Side-chain swaps in an antibody Fv against a thioredoxin

The target is thiol reductase thioredoxin from Halobacteriales.

Target sequence: MSVSLMDFHADWCGPCKTQDPILDELKNDWGDRFDLEKVNVDEEQDVANEYQVRSLPTLIVENDDGVVERFVGVTQREDIEDALERAGA

Starting Fv, with heavy (HC) and light (LC) chains each numbered sequentially: VH: EVKLVESGGGLVQPGGSRKLSCAASGFTFRRYVMAWVRQAPGKGPEWVAFILRILGITYYADTVTGRFTISRENAKNTLYLEMSSLRSEDTAMYYCARRGPGDTWGKILDYWGQGTSVTVSS VL: DVVMTQTPLSLPVSLGDQASISCRSSQSLVTSTGNTFLHWYLQKPGQSPKLLIYKVSNRFSGVPDRFSGSGSGTDFTLKISRVEAEDLGVYFCSQSSQNPPTFGGGTKLEIK

Predicted structure:
């Protein structure tokens, strides 16, 4: 089961700066158990629109079966970890 | 280890139809926007179509809109191009390509297959 | 669509020469984030294009350091400091700053 965490962000997004260290620590601790994908909404508007991202930051946990969880706003590590476990990471 | 292998090309009469396939391996196919790009003999490449990841939203070059349909089957790691109402100017090598993410790679078409040739008879 | 214009169309060289290829875009390639998505490919005879340089100046994995890219805005250059036989083929610039992505017409690097 391939698991990914998508981080939709932009350079102008202040709260995204708060989210970044949380994701960095999570990726460092979990390693290859999931893939961290950073999507700049100003550069990949088509992908952001496909996932219906309307505010930032938005996190999406996805596996081979589809979207498992969506978080809008700064999201704490524990909630992200629970979603990753449910996705099969 | 990324591989993209096109098939389904050949000789077609004007006004005819053809369906191309691209088998993908060595990467998580569902995570990538996929493209078809064509190259007429002696010319630069021309983007033909994109297909997005989960809803399969599609974008087409003006030169093919209404005649070509891009599609994907994520469970089979396969990309398709259905071509209809073919014209002599559609004669080209057709490549399957993967679009890299914008943040790091600038949405570059980073890996291309070897291509499959479509010739619309003169 | 952004038009990409390459010069020269053909560039005959001797092995060991420096080569320089120009690419000009019809519009600025600077995105709203300040990035410039201008890329270079090499297509050897009978092969598909292979990525050489992405985002103006970054060498793709396995690309020798004799290849360098530069430029800004609308004017870009690919340089090869010492041409080797494996460098012969057709070079394409491309942009992905705006949809649709577009490509130059190519520059053929060939032996004199």
């Amino acid at each position: 089961m391939s698991v990914s965490l998508m981080d939709f962000h932009a350079d102008w997004c202040g709260p995204c700066k708060t989210q970044d260290p949380i994701l960095d620590e999570l990726k460092n601790d979990w390693g290859d158990r999931f893939d961290l994908e950073k999507v700049n909404v100003d550069e990949e508007q088509d992908v952001a629109n496909e996932y219906q991202v309307r505010s930032l930051p938005t996190l999406i946990v996805e596996n081979d079966d589809g979207v498992v969880e969506r978080f809008v706003g700064v999201t704490q590590r524990e909630d992200i970890e629970d979603a990753l476990e449910r996705a099969g990471a | 280890e990324v591989k993209l292998v096109e098939s389904g090309g050949g000789l077609v009469q004007p006004g005819g139809s053809r369906k191309l396939s691209c088998a993908a391996s060595g990467f998580t196919f569902r995570r990538y926007v996929m493209a078809w790009v064509r190259q007429a003999p002696g010319k630069g490449p021309e983007w033909v179509a994109f297909i997005l990841r989960i809803l399969g939203i599609t974008y087409y070059a003006d030169t093919v809109t209404g005649r070509f349909t891009i599609s994907r089957e994520n469970a089979k790691n396969t990309l398709y191009l259905e071509m209809s109402s073919l014209r002599s100017e559609d004669t080209a090598m057709y490549y399957c390509a993967r679009r890299g993410p914008g943040d790091t790679w600038g949405k570059i078409l980073d890996y291309w297959g070897q291509g499959t040739s479509v010739t619309v008879s003169s | 669509d952004v038009v990409m214009t390459q010069t020269p169309l053909s560039l005959p060289v001797s092995l060991g020469d420096q080569a320089s290829i120009s690419c000009r875009s019809s519009q600025s390639l600077v995105t709203s984030t300040g990035n410039t998505f201008l890329h270079w490919y090499l297509q050897k005879p009978g092969q598909s294009p292979k990525l050489l340089i992405y985002k103006v100046s970054n060498r793709f994995s396995g690309v020798p350091d004799r290849f360098s890219g530069s430029g800004s805005g609308t004017d870009f250059t690919l340089k090869i400091s010492r041409v080797e036989a494996e460098d012969l083929g057709v070079y394409f610039c491309s942009q992905s700053s705006q949809n649709p992505p577009t490509f130059g017409g190519g520059t053929k690097l060939e032996i004199k």

Nothing here is measured: all structures and effects on binding are model predictions.

With HC G56Y, the modelled complex seems more tightly bound than the starting design. Tyrosine keeps glycine's backbone hydrogen bond to target Glu50 and adds no contact, so the contacts do not explain the gain. This variant becomes the reference.

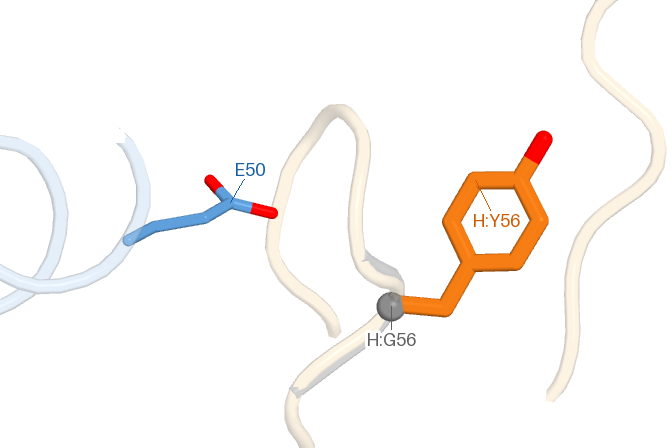
HC G56Y beside Glu50, with the old side chain gray, the new one orange and target residues blue. These views use one predicted model apiece and draw its polar contacts as dashes; some don't hold up in repeat predictions, and the text doesn't count them.

HC G102F appears detrimental to predicted binding. Glycine's backbone hydrogen bond to target Glu44 gives way to ring packing against Glu37, Val39, Glu44 and Val47. Nearby, HC Asp103 loses its hydrogen bond to target His9, and HC Lys107 its bond to the Glu43 backbone. The bulk probably displaces the loop, and the swap is dropped.

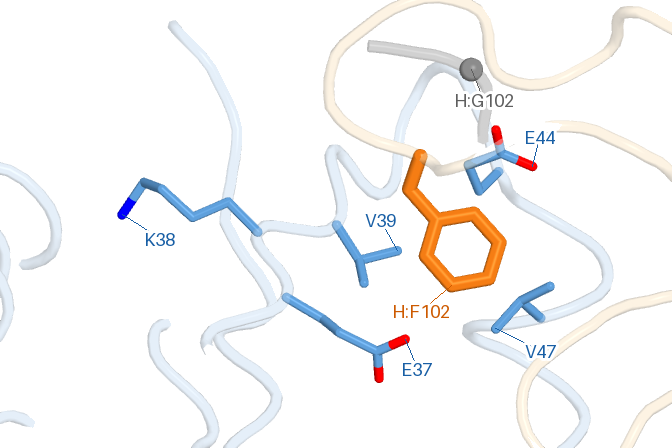
HC G102F near target Glu37, Val39, Glu44 and Val47, with the old binder overlaid on the new pose.

HC R53V/Y59K is expected to weaken the complex greatly and is not kept. In the reference, HC Arg53 forms salt bridges with target Glu37 and Glu62 and lies against Met6, while HC Tyr59 rests on Asp46. The variant cannot be placed reliably, and the swaps' effects cannot be separated.

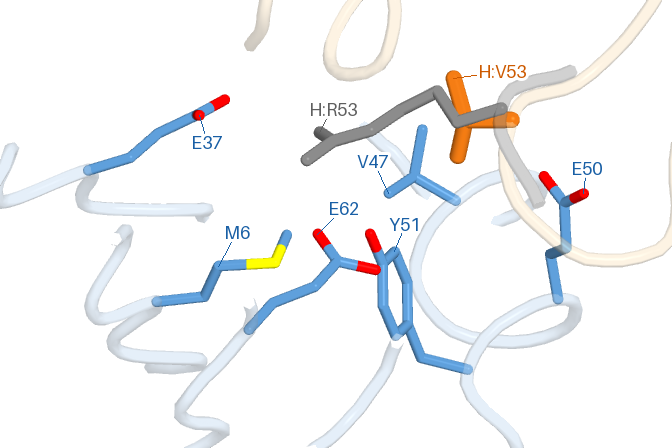
HC R53V near target Met6, Glu37, Tyr51 and Glu62.

Variant HC R53E is predicted to be strongly affinity-lowering and is discarded. No dependable binding geometry emerges. A carboxylate replaces the positive group that paired with target Glu37 and Glu62, presumably turning attraction into repulsion.

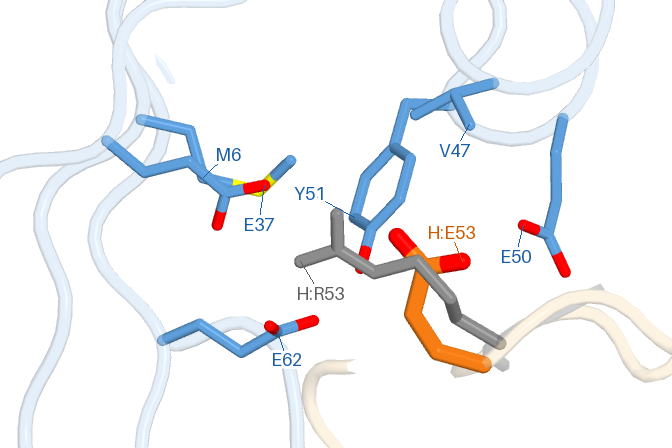
HC R53E overlaid on the earlier pose, near target Met6, Glu37 and Glu62.

With HC L52P/LC T33R, the predicted complex seems far more loosely bound, so the reference stands. HC Leu52 originally lies against target Asp46 and Glu50, and LC Thr33 touches Asp42 and hydrogen-bonds to Glu43. Proline might distort its loop, or arginine might crowd the surface, but the variant's placement is too uncertain to tell.

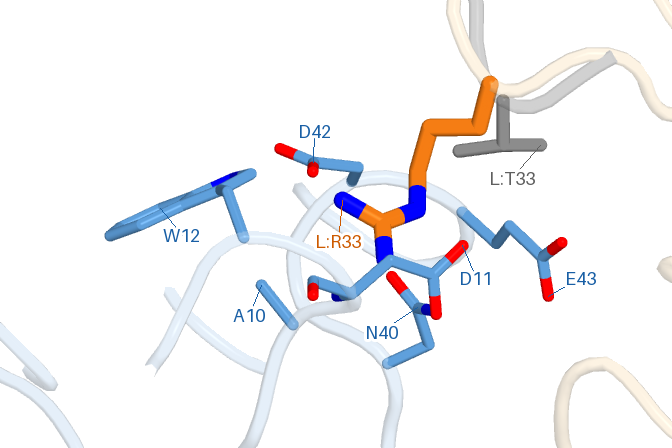
LC T33R overlaid on the earlier pose, near target Asn40, Asp42 and Glu43.

HC I57Q appears unfavorable for modelled binding and is set aside. Isoleucine sits against target Glu50, whereas glutamine only grazes it. A branched nonpolar group seems to fit here better than a flexible amide, even beside an acidic residue.

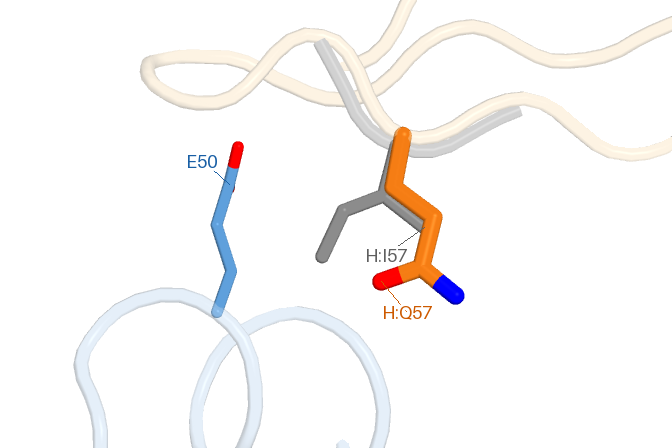
HC I57Q beside target Glu50.

HC R53I/LC N35K is expected to weaken the complex substantially and is not adopted. HC Ile53 keeps the backbone bond to target Glu50 and leans on Tyr51, but lacks arginine's salt bridges and Met6 contact. LC Lys35 replaces asparagine's hydrogen bond to target Glu43 with a salt bridge. Given the R53E result, losing arginine is the likelier cause, though the lysine is not tested alone.

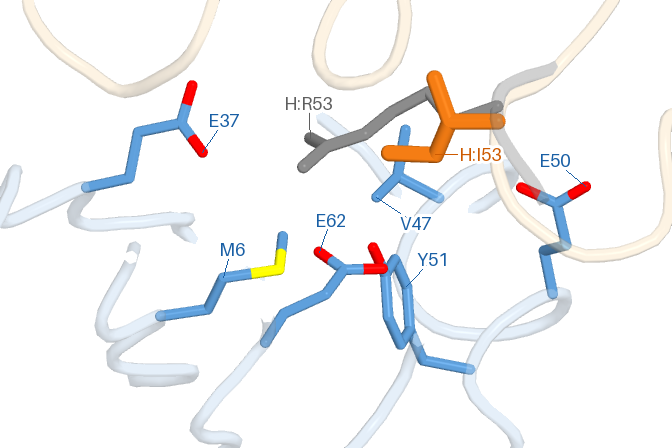
HC R53I near target Glu37, Glu50, Tyr51 and Glu62.

Variant HC D103V is annotated as sharply lowering predicted affinity, leaving the reference unchanged. Aspartate hydrogen-bonds to target His9 and contacts Asn40, while valine merely brushes Asn40 and Glu43. Even on this acidic target, the position seems to need a side chain that can pair with histidine.

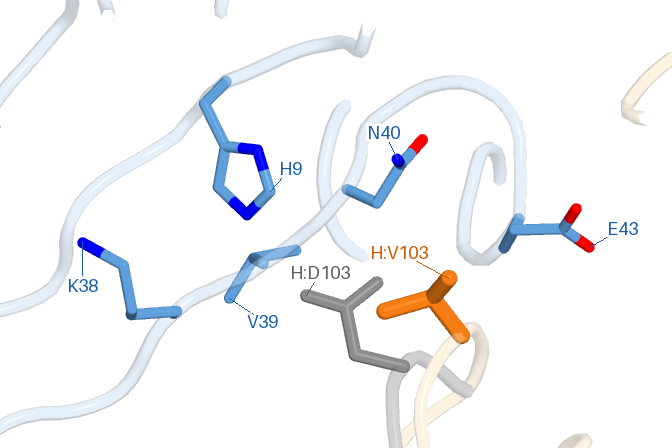
HC D103V near target His9, Asn40 and Glu43.

With HC R53T, the computed complex seems much more loosely bound, and the swap is dropped. Again no credible placement is found. Like valine, glutamate and isoleucine, threonine offers no positive charge to target Glu37 and Glu62, which plausibly accounts for the whole series.

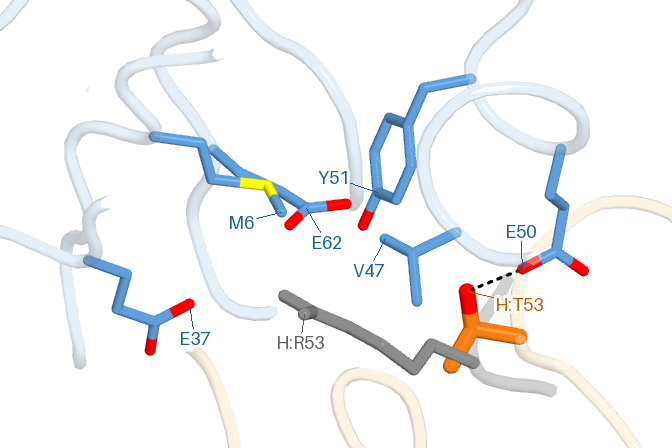
HC R53T near target Met6, Glu37 and Glu62.

HC I54M/LC V30L appears beneficial to predicted binding, and both swaps enter the reference. Like isoleucine, HC Met54 lies against target Glu50 and Tyr51 and keeps a backbone bond to Glu50. Neither residue at LC position 30 makes lasting contact with the target. The contacts offer no clear explanation, and neither swap can be credited alone.

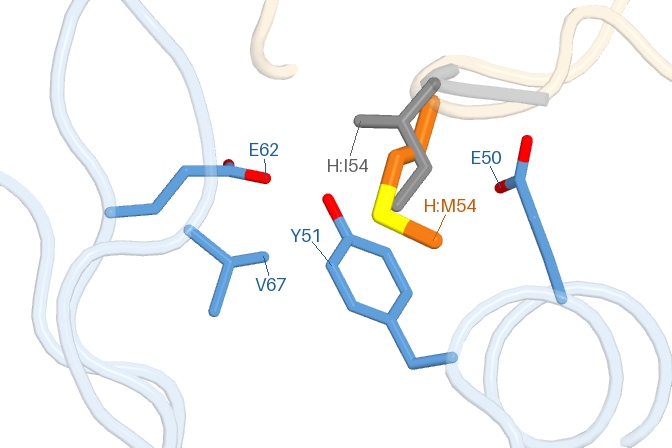
HC I54M near target Glu50, Tyr51, Glu62 and Val67.

HC P101R is expected to strengthen the complex and is carried forward. Proline scarcely reaches target Glu44, whereas arginine forms salt bridges with Asp35 and Glu37, taking over Glu37 from HC Arg31. HC Asp103 also gains hydrogen bonds to the backbone of target Lys38 and Asn40. Charge pairing probably helps, perhaps together with a better-seated loop.

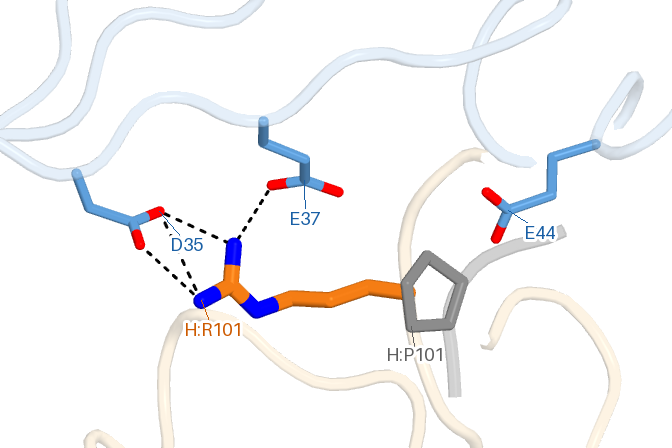
HC P101R near target Asp35, Glu37 and Glu44.

Variant HC R31I/M54I is predicted to be roughly affinity-preserving, and the reference is retained. HC Arg31 hydrogen-bonds to target Ser4 and the Val3 backbone and touches Asp35, but isoleucine only skims this patch. Restoring HC Ile54 leaves that position's contacts unchanged. Unless the swaps offset each other, HC Arg31 seems dispensable in this background.

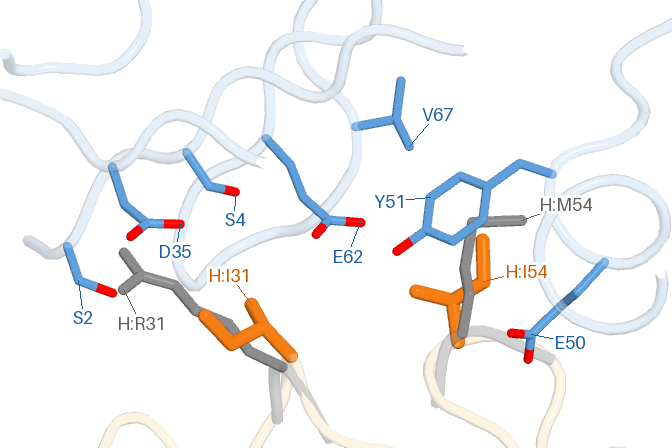
HC R31I and M54I near target Ser4, Asp35, Glu50 and Tyr51.

With HC R31D, the modelled complex seems far more loosely bound, so HC Arg31 stays. Aspartate holds none of arginine's contacts and the binder shifts, breaking hydrogen bonds from HC Arg30 to target Ser2 and from HC Lys107 to Glu43. Since isoleucine appears tolerated, repulsion from target Asp35 and neighboring acids is a likelier cause than arginine's absence.

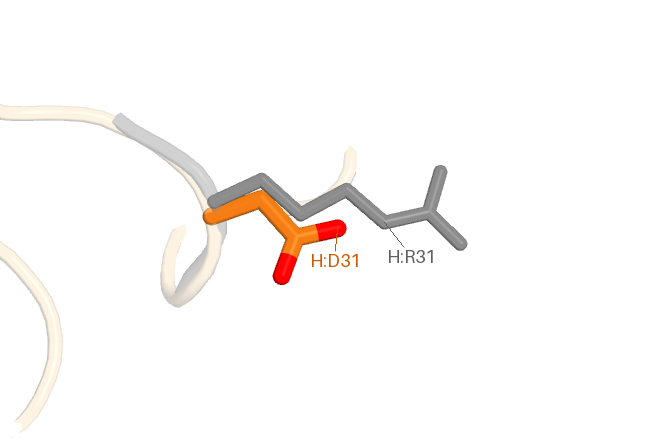
HC R31D with the old binder overlaid on the new pose and no target residue near enough to draw.

HC D103E appears largely inconsequential for predicted binding and is not taken up. Glutamate keeps the hydrogen bond to target His9 and the backbone pairing with Lys38. It gives up the Asn40 bond but escapes the close approach to like-charged Glu43. Set against valine, this suggests that the carboxylate matters more than side-chain length.

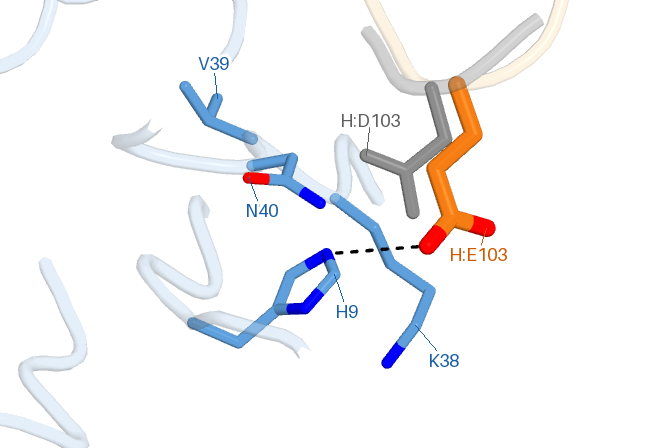
HC D103E near target His9, Lys38 and Asn40.

HC R31K/D103P is expected to weaken the complex severely and is discarded. HC Lys31 still bonds to target Ser4 and forms a salt bridge with Asp35. HC Pro103, with neither a carboxylate nor a backbone NH, loses the bonds to target His9, Lys38 and Asn40. Elsewhere, HC Arg99 loses its salt bridge with Glu44. Proline is the likelier cause, although it is not isolated.

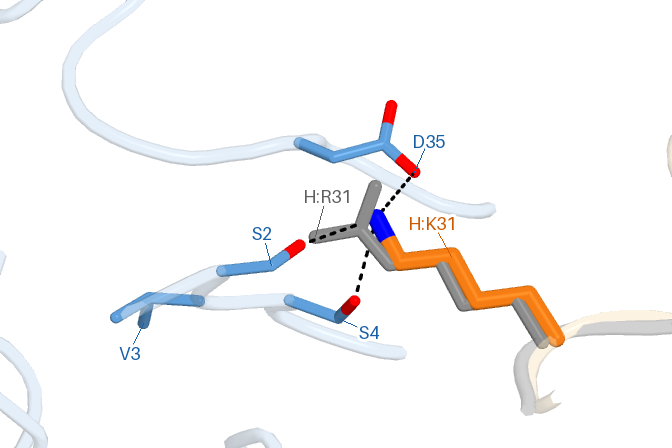
HC R31K near target Ser2, Val3, Ser4 and Asp35.

Variant HC L52H/K107R is annotated as greatly lowering computed affinity and is not kept. Compared with leucine, HC His52 adds hydrogen bonds to target Asp46 and Glu50 and packing against Val47. HC Arg107 keeps lysine's hold on target Glu43 and adds a backbone bond to Glu44. HC Tyr56 loses its backbone bond to Glu50, but the contacts explain so large a drop poorly, and neither swap can be singled out.

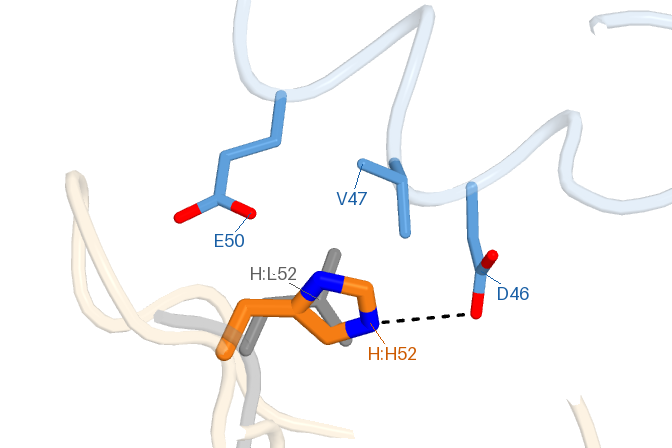
HC L52H near target Asp46, Val47 and Glu50.

The best design carries HC I54M/G56Y/P101R and LC V30L, and is predicted to bind far better than the starting Fv, with a confidently modelled interface.

Final sequence: VH: EVKLVESGGGLVQPGGSRKLSCAASGFTFRRYVMAWVRQAPGKGPEWVAFILRMLYITYYADTVTGRFTISRENAKNTLYLEMSSLRSEDTAMYYCARRGRGDTWGKILDYWGQGTSVTVSS VL: DVVMTQTPLSLPVSLGDQASISCRSSQSLLTSTGNTFLHWYLQKPGQSPKLLIYKVSNRFSGVPDRFSGSGSGTDFTLKISRVEAEDLGVYFCSQSSQNPPTFGGGTKLEIK

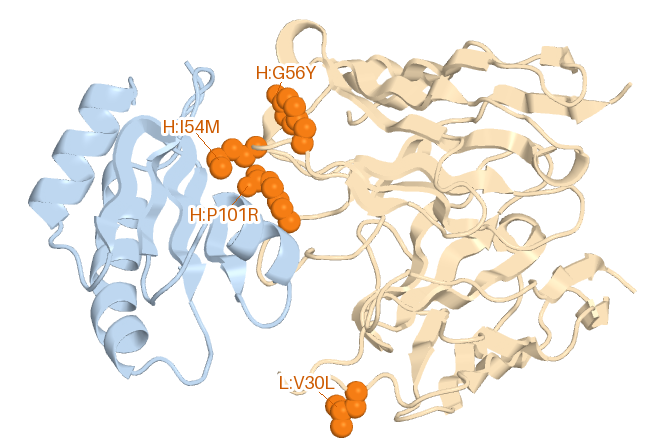
The final complex, with the target pale blue, the binder pale orange and side chains that differ from the start as orange spheres.

Overall, the predictions favor long, positive side chains placed to meet this target's acids. The clearest cases are HC Arg53, pairing with Glu37 and Glu62, and HC Arg101, pairing with Asp35 and Glu37. HC Arg30 (to Glu62 and Asp64) and HC Arg99 (to Glu44 and Asp46) fit the pattern but are never varied. The exception is HC position 103, where either aspartate or glutamate suits target His9.

Around target Glu50, the favored designs keep backbone hydrogen bonds from HC positions 53 to 56, with leucine at 52, methionine or isoleucine at 54, tyrosine at 56 and isoleucine at 57. Target Glu43 is held by HC Lys107 and LC Thr33, Asn35 and Phe37. The predictions argue against replacing HC Arg53, removing the acid at HC 103, introducing one at HC 31, or putting a bulky ring in place of HC Gly102. Added contacts alone do not ensure tighter predicted binding, particularly when existing backbone hydrogen bonds are lost along the way.